# Computed binding of a nanobody to bacterial uL22 across successive swaps

The target is the bacterial large ribosomal subunit protein uL22.

Target sequence: MEAKAKFTYIRQSPRKLRLVVDLVRGKGVQEALDCLKFQRKVGAVDVSKLIRSAVANALQKGGARADRLFVKTIMVDQAAIMKRFMPRAKGSASSIQKKLSHMTVVLDERI

Starting nanobody, numbered sequentially along the chain: QVQLQESGGGLVQPGGSLRLSCAASGTLSRNDNMGWYRQAPGKERELVASIFKFDLAVYAESVEGRFTISRDNVKNTLYLQMNSLKPEDTAMYYCRDDYSESWGQGTQVTVSS

Predicted structure:
Amino acid sequence: MEAKAKFTYIRQSPRKLRLVVDLVRGKGVQEALDCLKFQRKVGAVDVSKLIRSAVANALQKGGARADRLFVKTIMVDQAAIMKRFMPRAKGSASSIQKKLSHMTVVLDERI
Amino acid sequence: QVQLQESGGGLVQPGGSLRLSCAASGTLSRNDNMGWYRQAPGKERELVASIFKFDLAVYAESVEGRFTISRDNVKNTLYLQMNSLKPEDTAMYYCRDDYSESWGQGTQVTVSS
């Protein structure tokens, strides 16, 4: 039984998020969330929220045992680049490019 | 077999608070995952909150930040603190033990002015 969650347009770069998701791929949900609790990386909160959302989805369908859930797949995709300009009235305008991310998690039950 | 008894429901105004309790009788595993579910009239039962080992908790999006699940393993009691209640929180609230697949009888929560 699989359960999924997806967060879109996260204001963290794919590179930073991938470092975090690699720590939890394949882990049981309890272990993954415990691991993320001690991470100081900025993306750890976002990954933790994503996993918690997928766990809630799994429990909504019934029949799932939360102690058997594990992170089967977790992926980070690049979303649109967010451009931001400094105010023009202060002289030179500058373009700031911030990469946004999409994250998808799939949980499954381990026997 | 685990038997579960909910209490603490009632009538409350919007913005108010209630604390639900679920007393367990019988033998609980200390590693049991437990949860609160609710069912409004004409709707399917839905998850509200679940608590895992070491008090790790997950919440339905609609209650995140307003409700807090907790438990006292000495008293074998599960709690749900409900703050900032809204009329859409009106439902029968049920306690569940995942391992035994046991449900309580439910306690009614009604939020109306």
């Amino acid at each position: 039984m699989e359960a999924k969650a997806k967060f879109t347009y996260i204001r963290q770069s794919p590179r930073k998020l991938r470092l975090v998701v690699d720590l939890v791929r394949g882990k049981g949900v309890q272990e993954a969330l415990d691991c993320l609790k001690f991470q100081r990386k900025v993306g750890a909160v976002d990954v933790s929220k994503l996993i918690r959302s997928a766990v809630a989805n799994a429990l909504q369908k019934g029949g799932a045992r939360a102690d058997r859930l594990f992170v089967k797949t977790i992926m980070v995709d690049q979303a649109a680049i967010m451009k931001r300009f400094m105010p023009r009235a202060k002289g030179s305008a500058s373009s700031i490019q911030k990469k946004l991310s999409h994250m998808t998690v799939v949980l499954d039950e381990r026997i | 077999q685990v038997q579960l008894q909910e209490s603490g429901g009632g009538l409350v105004q919007p913005g108010g608070s209630l604390r639900l309790s679920c007393a367990a009788s019988g033998t609980l595993s200390r590693n049991d995952n437990m949860g609160w579910y609710r069912q409004a009239p004409g709707k399917e039962r839905e998850l509200v909150a679940s608590i895992f080992k070491f008090d790790l908790a997950v919440y339905a999006e609609s209650v995140e930040g307003r409700f807090t699940i907790s438990r006292d393993n000495v008293k074998n009691t599960l709690y749900l603190q409900m703050n900032s209640l809204k009329p859409e929180d009106t439902a029968m609230y049920y306690c569940r033990d995942d391992y035994s697949e046991s449900w309580g009888q439910g306690t009614q929560v009604t939020v109306s002015s």

All structures here are computed, not measured, and each reported change in binding reflects how a structure prediction model scores that variant's interface.

## 1. Trial 1: F54R and D98N

On the matter of F54R with D98N, binding is predicted to improve by a large margin. Position 54 lies in the binder's CDR2, where F54 has only slight contact with target Q30. R54 instead forms a salt bridge with target D34. Position 98 lies in CDR3, where D98 makes only marginal contact with target R65 and A66. N98 packs against both, and its side chain hydrogen-bonds to the backbone of target A64 and A66. The positive charge of R54 probably suits the acidic D34, but the pair does not show how the gain divides. Both swaps carry forward.

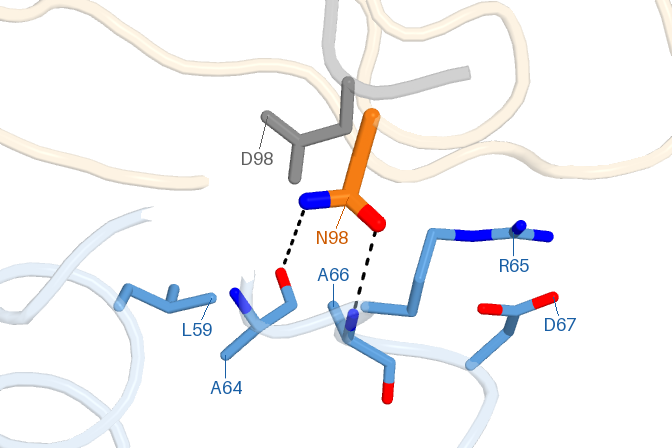
Close-up of D98N, with the old side chain in gray, the new one in orange and target residues L59, A64, R65, A66 and D67 in blue. The close-ups each come from a single predicted structure, whose polar contacts are dashed; the text counts only contacts that most of the models share.

## 2. Trial 2: S50K

Summary for S50K: a large predicted setback. S50 sits in CDR2 and has only light contact with target L59. With K50 in place, the model finds no dependable arrangement of the residue against the target, so there are no new contacts to read. One likely reason is that a long, charged lysine is a poor neighbor for the greasy L59. The incumbent keeps S50.

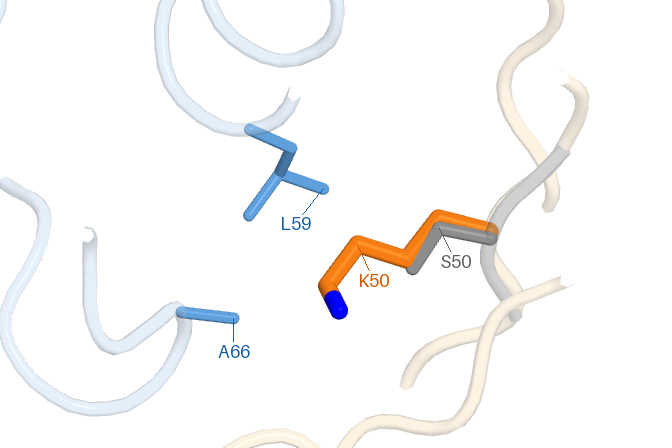
Close-up of S50K, with the variant laid onto the earlier design's pose and target residues L59 and A66 drawn.

## 3. Trial 3: L56H and A57Y

Against the target, the variant with L56H and A57Y is predicted to perform worse than the incumbent. Both positions are in CDR2. L56 packs on target L33; H56 keeps that contact and adds packing and a hydrogen bond to target D34. Residue 57 bonds to target R52 through its backbone both before and after the swap. Elsewhere, the backbone bond from K53 to target Q30 disappears, as does the bond from N98 to the backbone of target A66. These losses may outweigh the gain at D34, although F52 and V58 also pick up contacts. The trial cannot say which swap is responsible, and the incumbent stands.

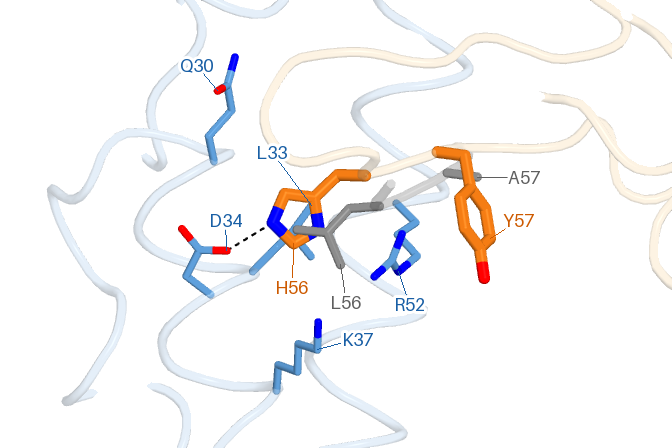
Close-up of L56H and A57Y, with target residues Q30, L33, D34, K37 and R52 drawn.

## 4. Trial 4: K53L

Under K53L, binding to the target is predicted to be far worse. K53, in CDR2, reaches target Q30 through a backbone hydrogen bond. For L53 the model gives no trustworthy placement. Since the recorded bond belongs to the backbone, losing the lysine side chain does not directly account for the drop, and the contacts leave the result unexplained. K53 stays in the incumbent.

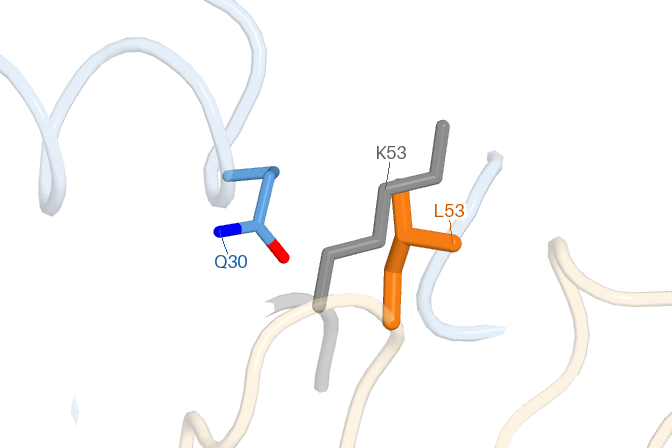
Close-up of K53L, with target residue Q30 drawn.

## 5. Trial 5: N31H and E101G

The variant with N31H and E101G, set against the incumbent, is predicted to be a weaker binder of the target. N31, in CDR1, packs on target D67 and hydrogen-bonds to it; H31 holds no lasting contact. E101, in CDR3, lies at the edge of target R65, and G101 loses even that. N98 also gives up its bonds to the backbone of target A64 and A66. The loss of polar contacts around D67 and its neighbors probably contributes, but the two swaps are not separated. Neither is kept.

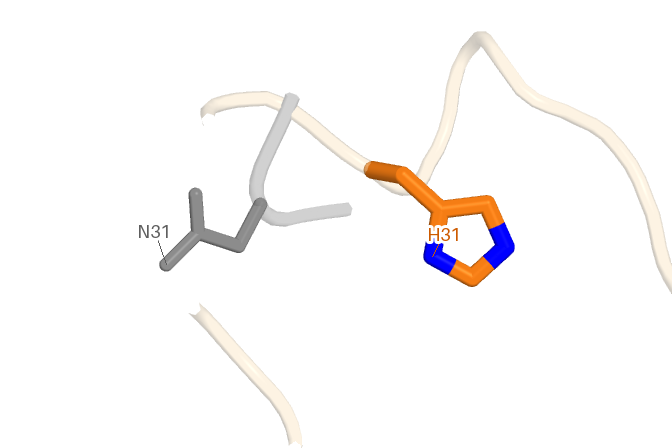
Close-up of N31H, with the old binder laid onto the new pose and no target residue close enough to be drawn.

## 6. Trial 6: N98G and Y99W

It seems that N98G with Y99W, when placed in the incumbent, is strongly unfavorable to predicted binding. Both positions are in CDR3. N98 packs on target R65 and A66 and hydrogen-bonds to the backbone of A64 and A66, whereas G98 only grazes R65. At position 99, tyrosine and tryptophan both pack on R65. Glycine has no side chain to replace what asparagine provides, which is a plausible cause, though Y99W may also contribute. The incumbent retains N98 and Y99.

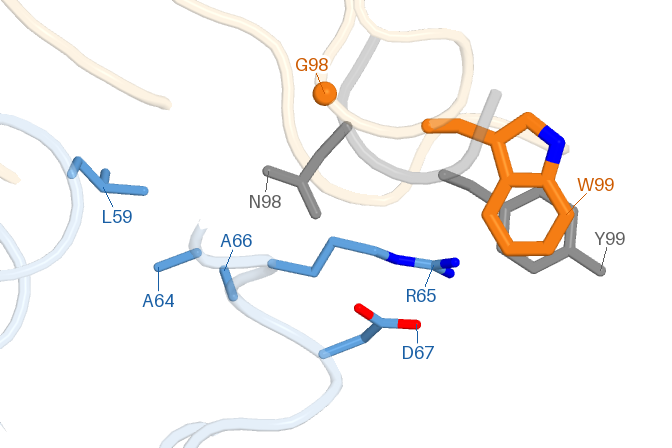
Close-up of N98G and Y99W, with target residues L59, A64, R65, A66 and D67 drawn.

## 7. Trial 7: N33I

On the matter of N33I, binding is predicted to improve. N33, in CDR1, packs on target A66; I33 packs on both A66 and D67. Other binder residues shift too: F52 gains contact with target Q30, V58 with A56, and N98 exchanges its bond to the backbone of A64 for one to D67. The likely reason is that a greasy isoleucine suits the nonpolar A66 better than a polar asparagine does. I33 joins the incumbent.

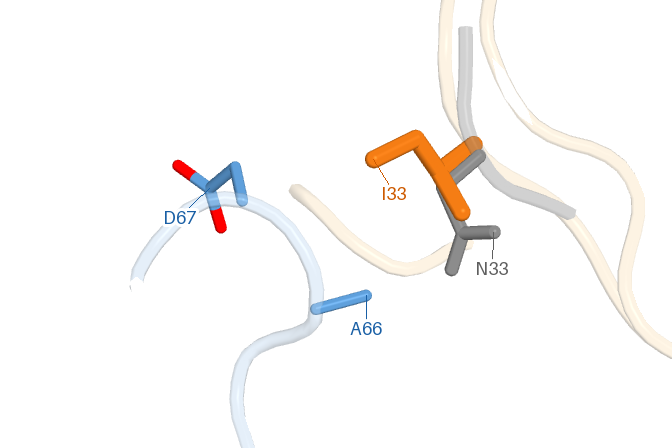
Close-up of N33I, with target residues A66 and D67 drawn.

## 8. Trial 8: N98W

Summary for N98W: a large predicted setback. In CDR3, N98 packs on target R65 and A66 and hydrogen-bonds to D67 and to the backbone of A66. W98 packs on L59, R65 and A66 but makes neither hydrogen bond. F52 loses its contacts with target Q30 and L59, and W103 loses G62. The bulk of tryptophan probably disturbs its surroundings while failing to replace the polar contacts. N98 remains in the incumbent.

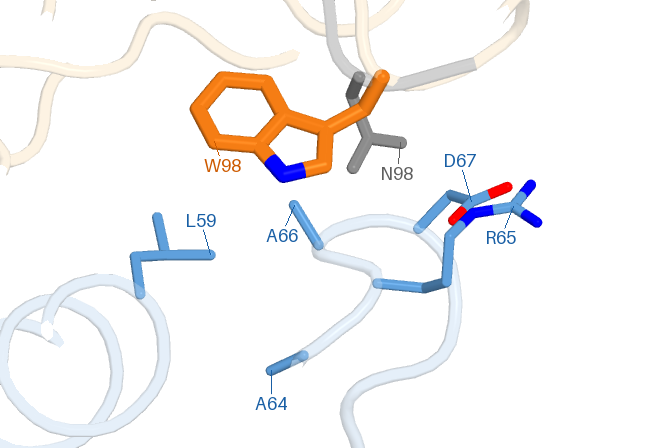
Close-up of N98W, with target residues L59, A64, R65, A66 and D67 drawn.

## 9. Trial 9: S29F and L56I

Against the target, the variant with S29F and L56I is predicted to perform better than the incumbent. Position 29, in CDR1, has no stable target contact with either residue. Position 56, in CDR2, packs on target L33 as leucine and on both L33 and D34 as isoleucine. F52 also gains contact with target V29. The added packing at position 56 may help, but a contribution from S29F cannot be excluded. Both swaps carry forward.

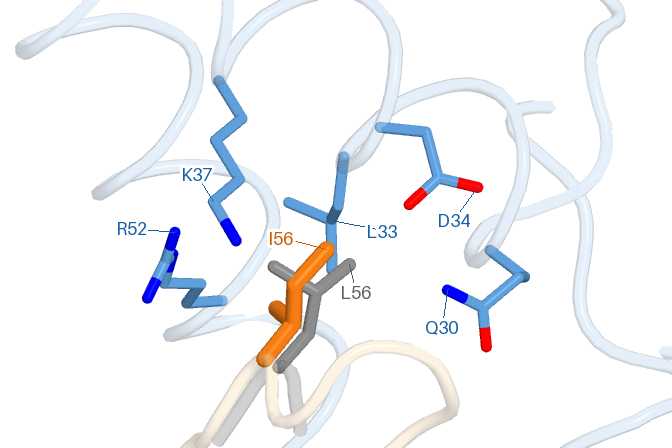
Close-up of L56I, with target residues Q30, L33, D34, K37 and R52 drawn.

## 10. Trial 10: F52H and Y99R

Under F52H with Y99R, binding to the target is predicted to be far worse. F52, in CDR2, packs on target V29, Q30, V55, L59 and A66. H52 has only weak contact with four of these and none with V29. Position 99, in CDR3, touches R65 lightly before and after. The more polar histidine is probably a poor substitute for phenylalanine in this largely nonpolar patch, while R99 adds a positive charge near R65. Their shares are unknown, and the incumbent stays unchanged.

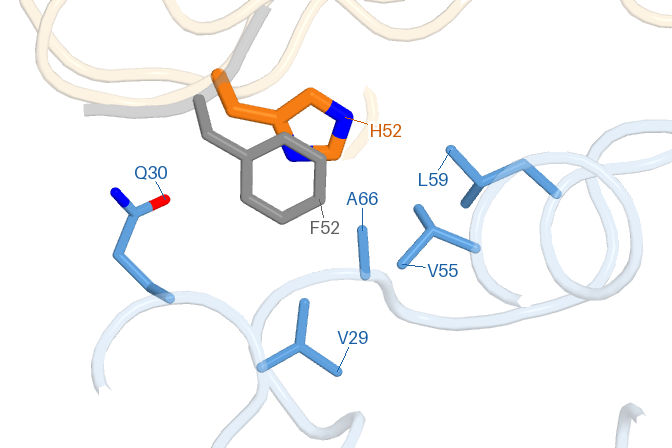
Close-up of F52H, with target residues V29, Q30, V55, L59 and A66 drawn.

## 11. Trial 11: F52Q and I56M

The variant with F52Q and I56M, set against the incumbent, is predicted to be a far weaker binder of the target. In CDR2, F52 covers target V29, Q30, V55, L59 and A66, while I56 packs on L33 and D34. The model cannot place Q52 or M56 reliably. Replacing a greasy aromatic ring with a polar side chain is a likely part of the problem, but M56 changes at the same time. The incumbent keeps F52 and I56.

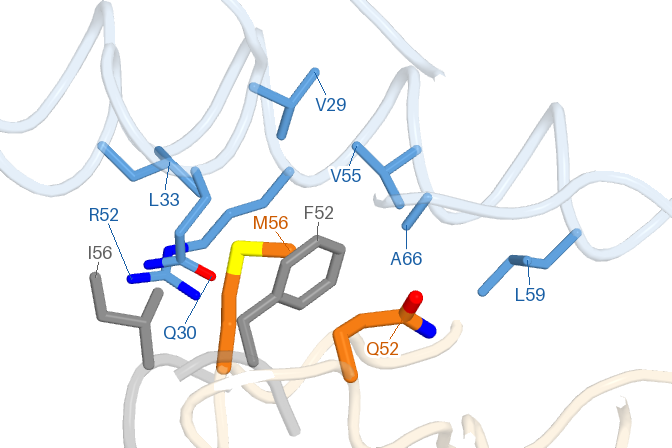
Close-up of F52Q and I56M, with target residues V29, Q30, L33, R52, V55, L59 and A66 drawn.

## 12. Trial 12: F52L and I56H

It seems that F52L with I56H, when placed in the incumbent, is strongly unfavorable to predicted binding. L52 makes only faint contact where F52 packs firmly. H56 still packs on target L33 and hydrogen-bonds to D34. N98 loses its packing on A66 and its bond to D67, and E101 loses its packing on R65. Leucine is greasy but smaller than phenylalanine and lacks its ring, so it may fill the space poorly. Neither swap is adopted.

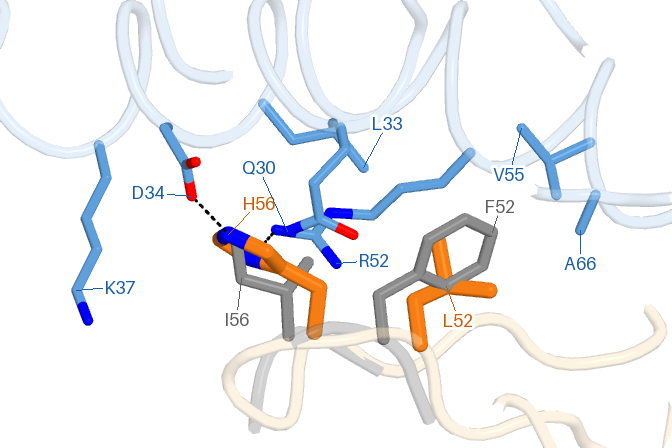
Close-up of F52L and I56H, with target residues Q30, L33, D34, K37, R52, V55 and A66 drawn.

## 13. Trial 13: I33E and F52T

On the matter of I33E with F52T, binding is predicted to suffer badly. E33, in CDR1, packs on target R65 and A66 and bonds to the backbone of A66, but brings its negative charge close to that of D67. T52, in CDR2, keeps only a hydrogen bond to Q30. In the framework, Y37 loses contact with target K61 and G62, and E44 loses its salt bridge with K61. Charge repulsion and the lost packing of F52 are both plausible causes. The incumbent is retained.

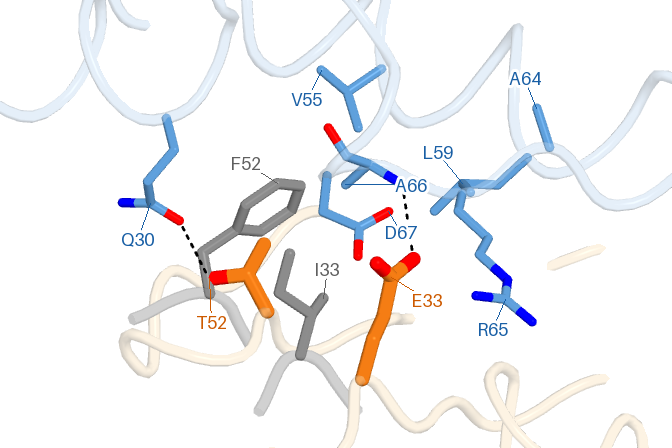
Close-up of I33E and F52T, with target residues Q30, V55, L59, A64, R65, A66 and D67 drawn.

## 14. Trial 14: L28D

Summary for L28D: a neutral change, as predicted. Position 28, in CDR1, has no stable contact with the target as leucine or as aspartate. A residue this detached probably has little direct influence, even when its charge changes. The incumbent keeps L28.

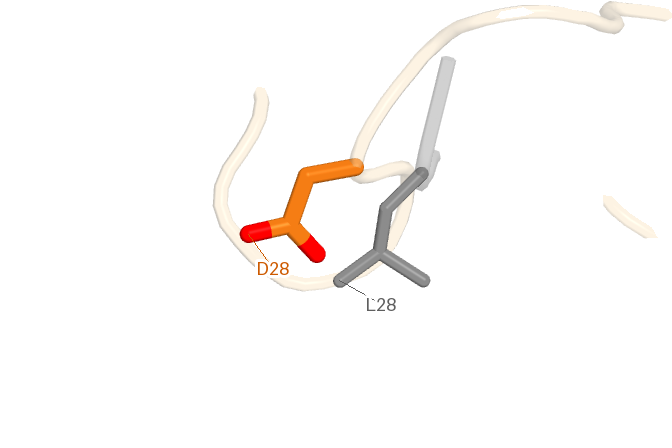
Close-up of L28D, with no target residue close enough to be drawn.

## 15. Trial 15: N98D

Against the target, the N98D variant is predicted to perform on par with the incumbent. N98 packs on target A66 and hydrogen-bonds to its backbone and to D67. D98 keeps the A66 contacts and gains a salt bridge with R65, but its negative charge lies near that of D67. Attraction to one residue and repulsion from the other may roughly cancel. N98 stays.

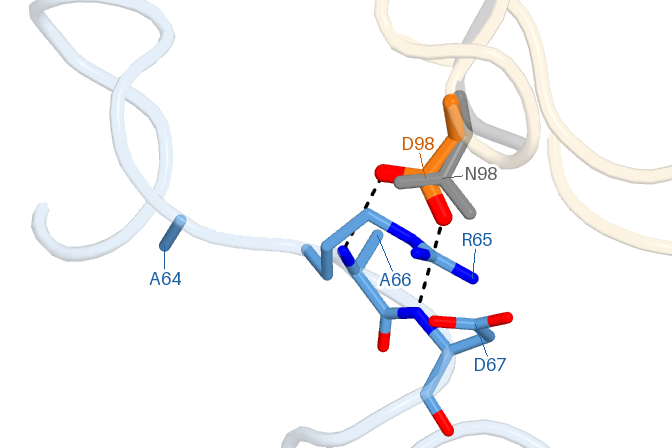
Close-up of N98D, with target residues A64, R65, A66 and D67 drawn.

## 16. Trial 16: A57S

Under A57S, binding to the target is predicted to be unaffected. A57, in CDR2, makes a backbone hydrogen bond to target R52, while S57 has only slight contact with that residue. The lost bond would suggest a cost, yet none is predicted, and the contacts do not explain why. A57 stays.

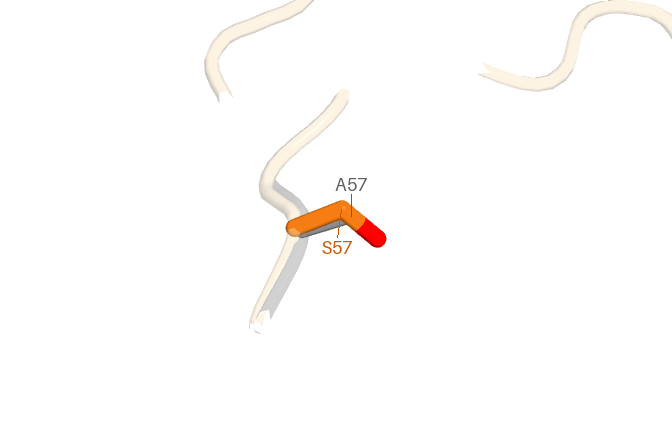
Close-up of A57S, with no target residue close enough to be drawn.

## Overall best design

The best design is the one from trial 9, carrying S29F, N33I, F54R, L56I and D98N. It is predicted to bind far better than the start.

Final sequence: QVQLQESGGGLVQPGGSLRLSCAASGTLFRNDIMGWYRQAPGKERELVASIFKRDIAVYAESVEGRFTISRDNVKNTLYLQMNSLKPEDTAMYYCRDNYSESWGQGTQVTVSS

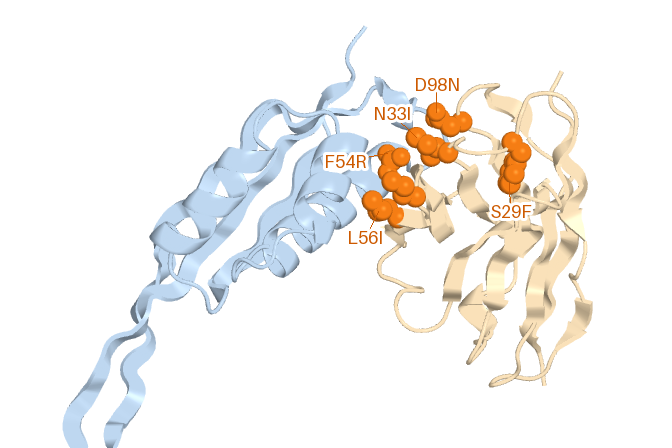
The whole final complex, with the target in pale blue, the binder in pale orange and the side chains that differ from the start as orange spheres.

## What uL22 wants from a binder

The predictions favor a large, greasy aromatic at position 52, facing target V29, Q30, V55, L59 and A66. Histidine, glutamine, leucine and threonine all fare far worse there, though always alongside a second swap.

Position 33 favors a greasy side chain against A66. Isoleucine improves on asparagine by itself; glutamate, tested only with F52T, puts a negative charge near D67 and is best avoided.

Position 98 favors a compact polar side chain. Asparagine and aspartate score alike in the later design, so D98N may not be the main source of the first gain. That makes R54, paired with acidic D34, the stronger candidate, though it is never tested alone. Tryptophan at 98 is clearly disfavored, and glycine appears to be, with Y99W as a confounder.

At position 56, isoleucine against L33 and D34 looks suitable. Histidine and methionine appear only in losing pairs, so their own effects remain open.

S50 and K53 are best left alone: lysine at 50 and leucine at 53 each bring a large predicted loss. N31 and E101 also merit caution, since changing them together weakens predicted binding. Positions 28 and 57 tolerate the single swaps tried, L28D and A57S, and offer little predicted gain.